Scientist: The target is an ArsR family transcriptional regulator from Verrucomicrobiota.

Target sequence: MPPRSKSFPRLADPSSLVAIYKCLCDLNRLRILHLLREGPLCVCHLQETLGIGPTRTSQQLAFLRKHGMVEVRVCGQWRVYALPEKPGAALSANLACLQDCVTSYPQFAADRAKLAKVRKSICGPEL

Starting minibinder: PSERELLEMYLPPEKRYLKKMERERAAIKAAGGKVSEAEAAEFEARYQEFKLFVELSEEMIKKMQ

The predicted pose of the binder on its target:
Amino acid sequence: MPPRSKSFPRLADPSSLVAIYKCLCDLNRLRILHLLREGPLCVCHLQETLGIGPTRTSQQLAFLRKHGMVEVRVCGQWRVYALPEKPGAALSANLACLQDCVTSYPQFAADRAKLAKVRKSICGPEL
Amino acid sequence: PSERELLEMYLPPEKRYLKKMERERAAIKAAGGKVSEAEAAEFEARYQEFKLFVELSEEMIKKMQ
Repeated sequence: MPPRSKSFPRLADPSSLVAIYKCLCDLNRLRILHLLREGPLCVCHLQETLGIGPTRTSQQLAFLRKHGMVEVRVCGQWRVYALPEKPGAALSANLACLQDCVTSYPQFAADRAKLAKVRKSICGPEL
Repeated sequence: PSERELLEMYLPPEKRYLKKMERERAAIKAAGGKVSEAEAAEFEARYQEFKLFVELSEEMIKKMQ
């Protein structure tokens, strides 16, 4: 019988920490993580709020998903992105640190304001 | 913003968070069994992971100079 998982407590693999580092080194990826802190969002709301076009939005979400920074589920016809339910320590701590960083770039406050408008004007799943 | 600028924005808050974890780590050691072995081990694993991440971030900024 194979073991169910490699679940014994160990330090995180350095390559996974490099992946988290790379995810945090792009403003658009930080904008996505910031917006998702308040809860799940469909790709339509993310695209409209970010204003970077559908191709770039999809590429950034794919990169975050590949490295475990976001999760996706299908809700009817919608793809809905959320932060992981059980984030690792590095992700958890950096999401907490993002609160302090919000004041460094006015883009983060502008994104929150735009999302509120986008939710009123663009249909999406009930979440 | 450049990769360097983003790392420099993030590093001071990360170091403050790490210092908070170090204080909690010391408190767990001082508690003398008030925290279960499993809880202490889980905290230690999370602490070591984040500490390593901060060290990686510092090394990456150093290489950018």

All structures and binding outcomes here are predicted, not measured.

What does Pro13Tyr/Lys20Arg do in the binder's first helix?

Colleague: Computed binding goes up, and this variant becomes the template for further changes. Tyr13 keeps proline's contacts with target Asp100 and Cys101, loses Cys97, and hydrogen-bonds to Ser104. Arg20 forms a salt bridge with target Asp100, where lysine had no steady partner. Either change could account for the gain.

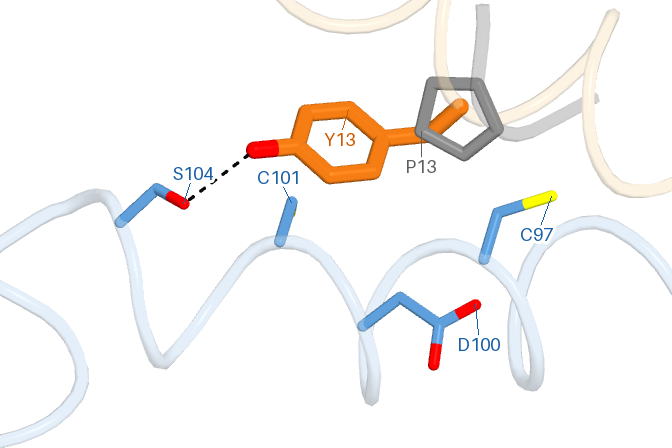
Pro13Tyr, with the old side chain gray, the new one orange, and target Cys97, Asp100, Cys101 and Ser104 blue. The close-ups each come from a single predicted structure, whose polar contacts are dashed; the discussion ignores those that don't recur across predictions.

Scientist: What about Leu6Ala/Tyr13Phe?

Colleague: The pair is predicted to destabilize the complex greatly. Ala6 still touches target Cys25, Asp26 and Leu27, but offers less hydrophobic surface than leucine. Phe13 lacks the hydroxyl that bonded to target Ser104. Both losses may matter.

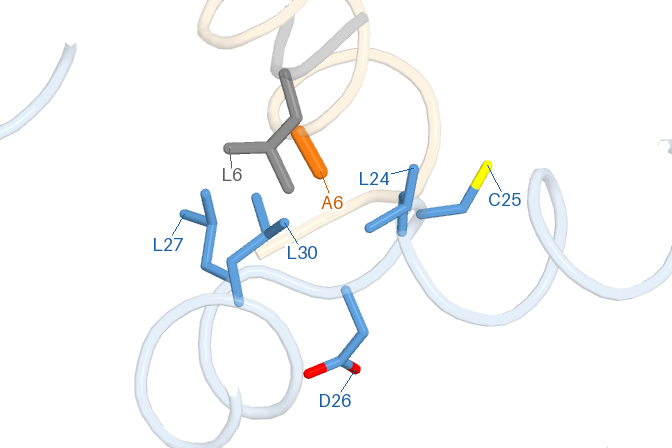
Leu6Ala beside target Cys25, Asp26 and Leu27.

Scientist: And Met9Lys, in the same helix?

Colleague: It is expected to be a weaker binder. Methionine rests against target Cys101, whereas lysine meets Tyr105 instead. A charged side chain probably suits this largely nonpolar patch less well.

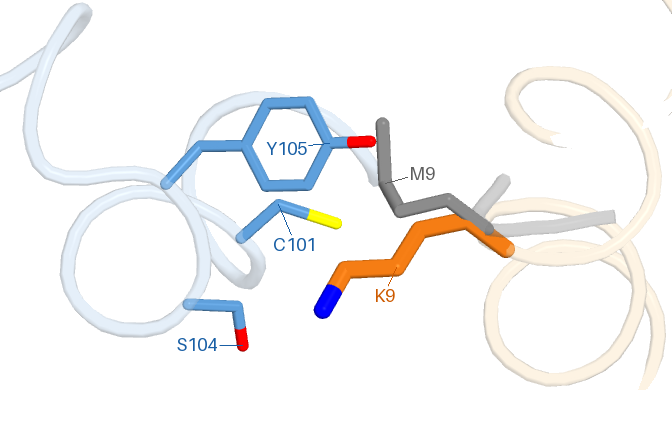
Met9Lys with target Cys101, Ser104 and Tyr105.

Scientist: How does Tyr13Arg/Met60Glu fare, with a change in each helix?

Colleague: Computed binding goes down. Arg13 lies against target Cys97, Asp100 and Cys101, but lacks tyrosine's bond to Ser104. Glu60 touches target Tyr21 as methionine did, now placing a charge by the ring. Either could be costly.

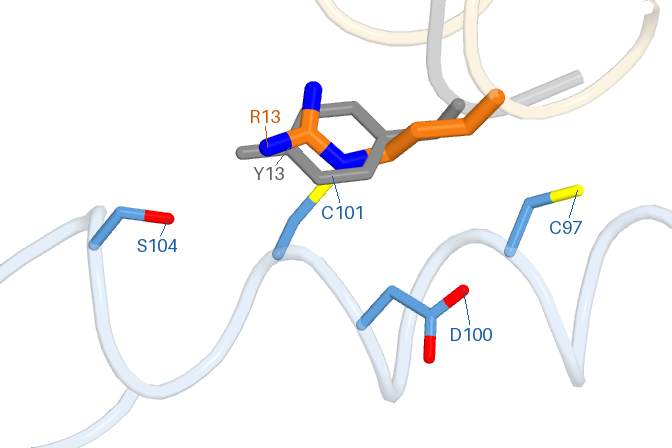
Tyr13Arg near target Cys97, Asp100, Cys101 and Ser104.

Scientist: What happens with Tyr10Trp?

Colleague: The modelled interface deteriorates sharply. Tyr10 nestles among target Leu24, Asn94, Cys97, Leu98 and Cys101, hydrogen-bonding to the backbones of Asn94 and Leu98. Tryptophan bonds to Asn94 but loses those backbone bonds and the Leu24 contact. The site seems to suit tyrosine's size and hydroxyl.

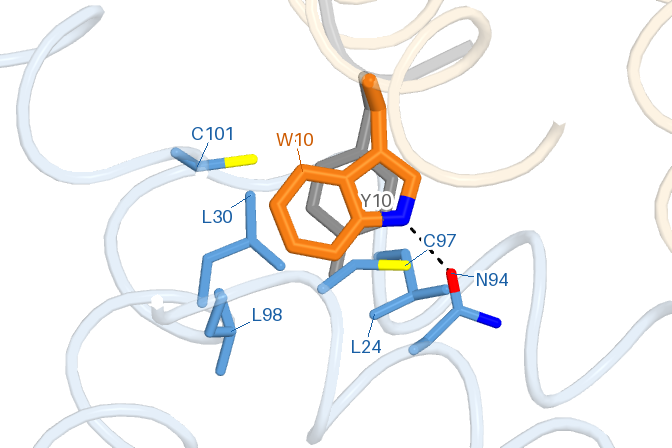
Tyr10Trp among target Leu24, Asn94, Cys97, Leu98 and Cys101.

Scientist: And Arg46Met/Leu52Tyr, in the second helix?

Colleague: That is predicted to be harmful. Position 46 still touches target Ala89, and position 52 still touches target Leu17, so the contacts don't explain the decline.

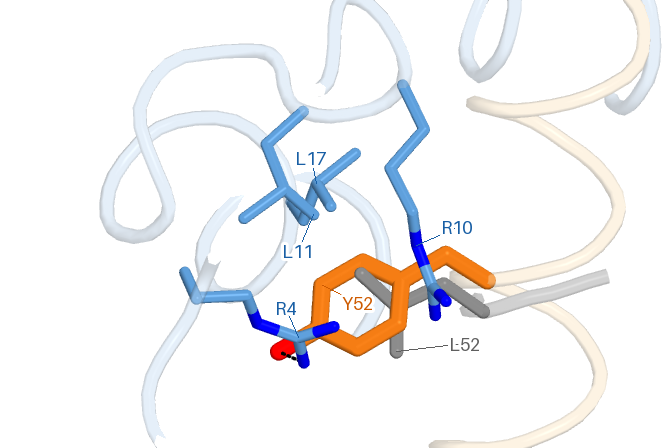
Leu52Tyr beside target Arg10, Leu11 and Leu17.

Scientist: What comes of Tyr13His/Phe50His?

Colleague: It is expected to be a much weaker binder, though its placement on the target is too uncertain to read contacts from. In the template, Tyr13 bonds to target Ser104 and Phe50 covers target Ala93. Smaller, more polar histidines may fill those roles poorly.

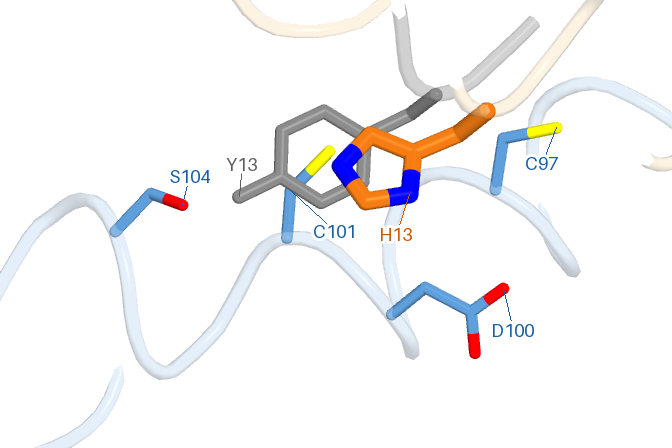
Tyr13His with target Cys97, Asp100, Cys101 and Ser104.

Scientist: How about Glu3Ala/Phe50Tyr?

Colleague: Computed binding goes down steeply. Ala3 retains the contact with target Cys25, and Tyr50 with target Ala93, while binder Glu14 loses target Cys97. The added hydroxyl might be unwelcome beside nonpolar Ala93, but this variant cannot separate the two changes.

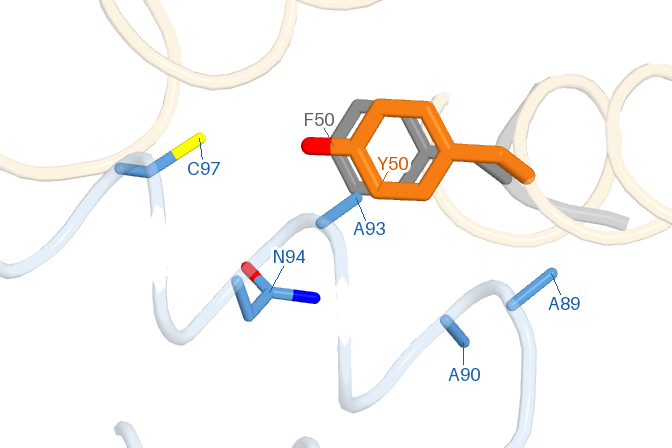
Phe50Tyr near target Ala89, Ala90 and Ala93.

Scientist: What does Glu14Gln do in the first helix?

Colleague: It is predicted to stabilize the complex, and it joins the template. Glutamine keeps glutamate's contact with target Cys97 and adds a hydrogen bond to Asn94. Its amide can donate a hydrogen bond, which a carboxylate cannot, and that plausibly explains the gain. Nearby, binder Tyr13 also picks up target Cys97.

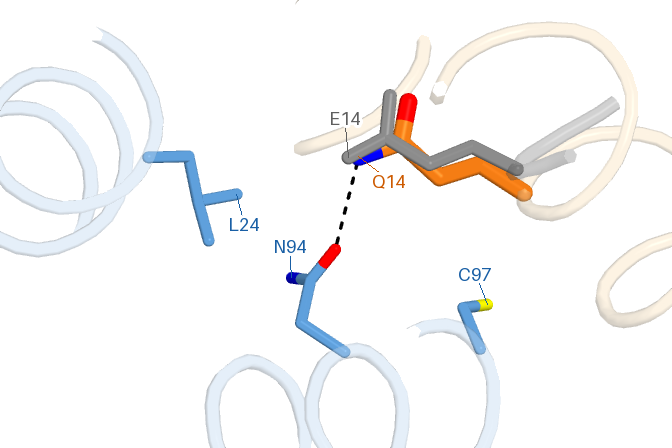
Glu14Gln beside target Leu24, Asn94 and Cys97.

Scientist: And Glu42Asp/Ser57Val, in the second?

Colleague: The modelled interface improves, so both enter the template. The contacts offer no clear reason: neither acid at position 42 has a steady target partner, and valine, like serine, only grazes target Tyr21.

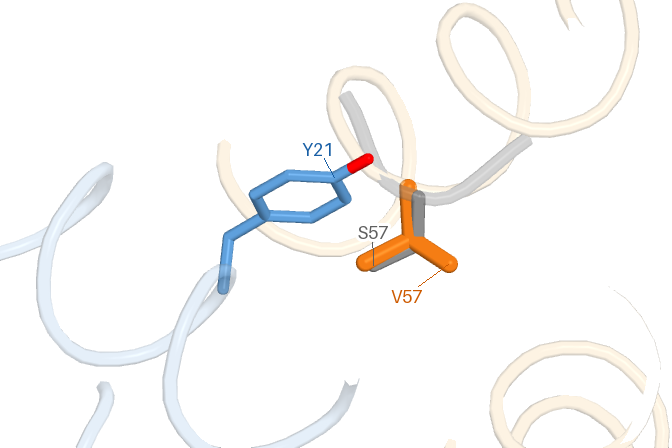
Ser57Val next to target Tyr21.

Scientist: What is the effect of Phe50Tyr/Phe53Met?

Colleague: The pair is predicted to be very harmful. Phe53 spans target Leu17, Ile20, Tyr21, Leu24, Ala90 and Asn94. Methionine loses Leu24, Ala90 and Asn94, suggesting that a broad ring fills this mostly hydrophobic site better. Tyr50 still touches target Ala93, but it also appeared in an earlier steep decline and may share the blame.

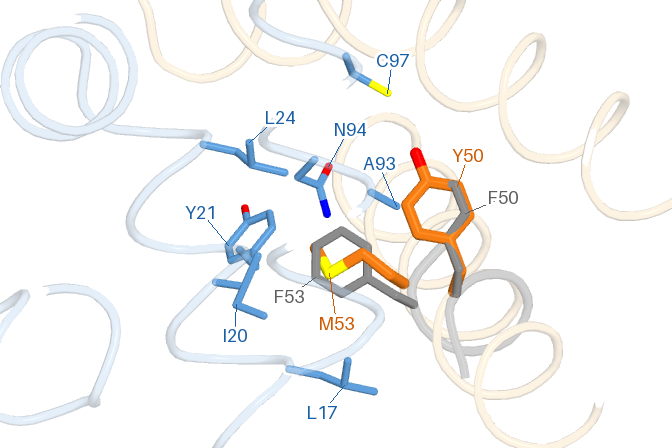
Phe50Tyr/Phe53Met with target Leu17, Ile20, Tyr21, Leu24 and Ala93.

Scientist: What about Pro1Ile/Glu49Pro?

Colleague: Computed binding goes down. At the binder's tip, Ile1 keeps target Leu27 and adds Tyr105. Glu49 lies against target Ala12, Leu17, Ala89 and Ala90 and bonds to the Ala90 backbone, whereas proline reaches only Ala89. That loss is a likely cause, and proline may also strain the second helix.

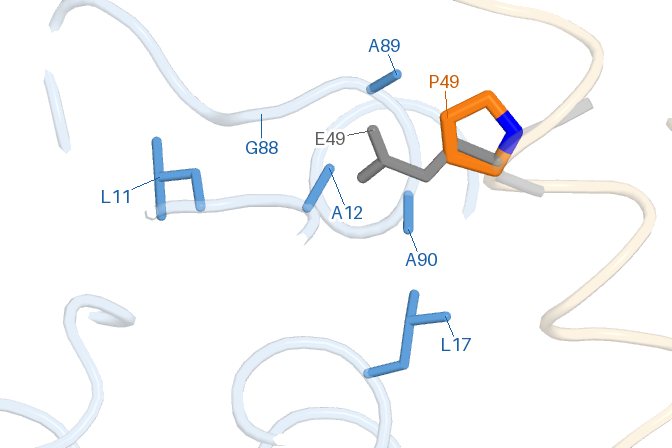
Glu49Pro near target Ala12, Leu17, Ala89 and Ala90.

Scientist: How does Leu6Ile/Leu7Trp do?

Colleague: It is predicted to be harmless but no real gain, so the template stays. Ile6 preserves the contacts with target Cys25, Asp26 and Leu27. Trp7 keeps target Tyr21, Leu24 and Cys25, adding a hydrogen bond to Tyr21. These positions appear to accept other large hydrophobic side chains.

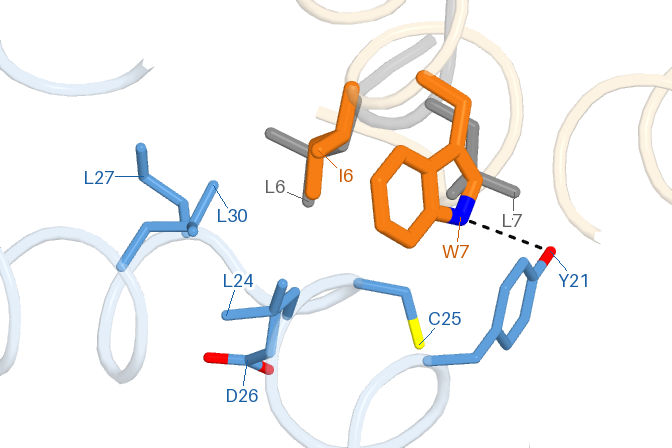
Leu6Ile/Leu7Trp beside target Tyr21, Leu24, Cys25, Asp26 and Leu27.

Scientist: And Asp42Glu/Arg46Ser?

Colleague: Computed binding is about level, and neither change is kept. Glu42 reaches target Pro9, where aspartate had no steady contact, while Ser46 gives up most of arginine's contact with target Ala89. The effects may be small, or may cancel.

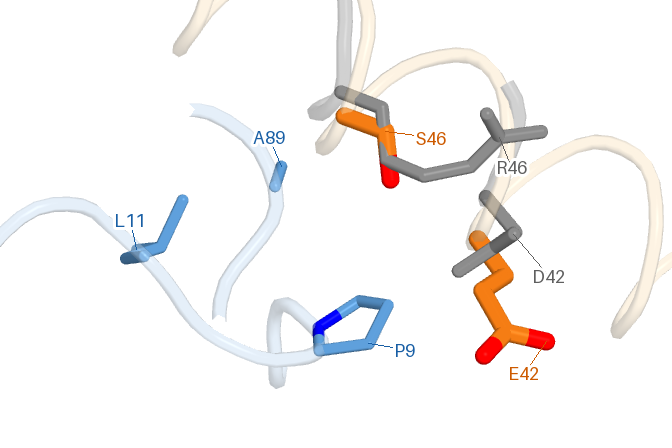
Asp42Glu/Arg46Ser with target Pro9, Leu11 and Ala89.

Scientist: What happens with Leu56Tyr?

Colleague: It is expected to bind about as well, leaving the template unchanged. The side chain trades target Leu17 for Tyr21, and binder Phe53 loses touch with target Asn94. One hydrophobic contact may simply substitute for another.

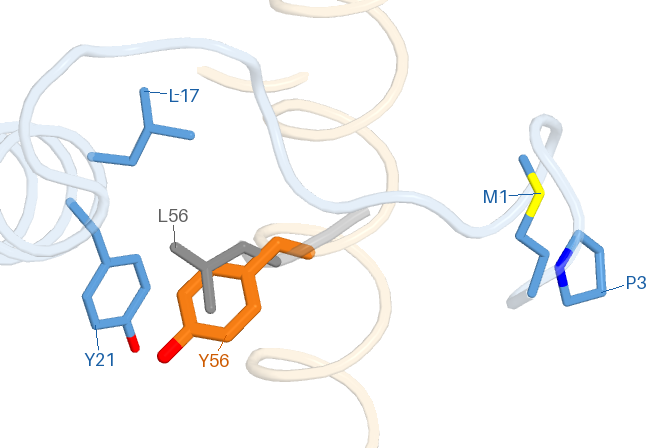
Leu56Tyr near target Leu17 and Tyr21.

Scientist: How about Tyr13Ser/Glu49Asn?

Colleague: The modelled interface deteriorates greatly. Ser13 retains only target Cys97, and Asn49 only target Ala12. The hydrogen bonds to target Ser104 and the Ala90 backbone disappear, probably because the shorter side chains cannot reach.

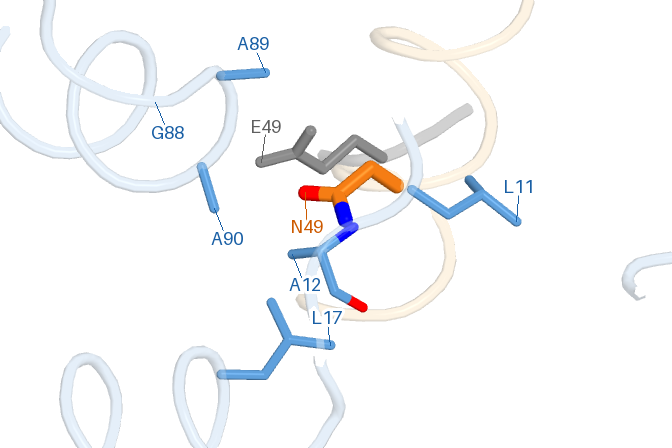
Glu49Asn beside target Ala12, Leu17, Ala89 and Ala90.

Scientist: Which design comes out best overall?

Colleague: The template carrying Pro13Tyr/Glu14Gln/Lys20Arg/Glu42Asp/Ser57Val. Its interface is confidently modelled, and it is expected to be a much stronger binder than the starting design.

Final sequence: PSERELLEMYLPYQKRYLKRMERERAAIKAAGGKVSEAEAADFEARYQEFKLFVELVEEMIKKMQ

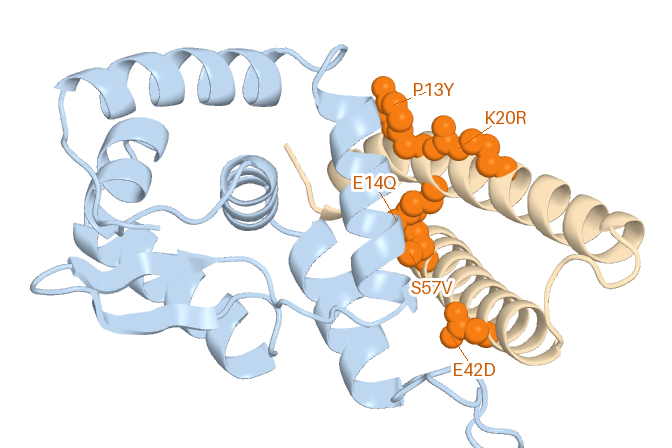
The whole final complex, with the target pale blue, the binder pale orange, and side chains that differ from the start as orange spheres.

Scientist: So what does this target want from a binder?

Colleague: On the binder's first helix, the predictions favor packing combined with well-placed hydrogen bonds: Tyr10 to the backbones of target Asn94 and Leu98, Gln14 to target Asn94, and Tyr13 to target Ser104. They also favor nonpolar Met9 against target Cys101, and a positive Arg20 facing target Asp100. Single changes support the choices at positions 9, 10 and 14, while the evidence for 13 and 20 comes from pairs.

On the second helix, they favor Phe53 in the hydrophobic site around target Leu17, Ile20 and Tyr21, Phe50 over target Ala93, and Glu49 reaching the target's Ala90 backbone, again judging from paired changes. Asp42 and Val57 are favored together for unclear reasons. Binder positions 6, 7 and 56 appear to tolerate other large hydrophobic or aromatic residues.

The predictions argue against tryptophan at binder position 10 and lysine at 9. Less directly, they discourage replacing Tyr13, shrinking Leu6 or Glu49, putting a more polar ring at 50, or removing the ring at 53.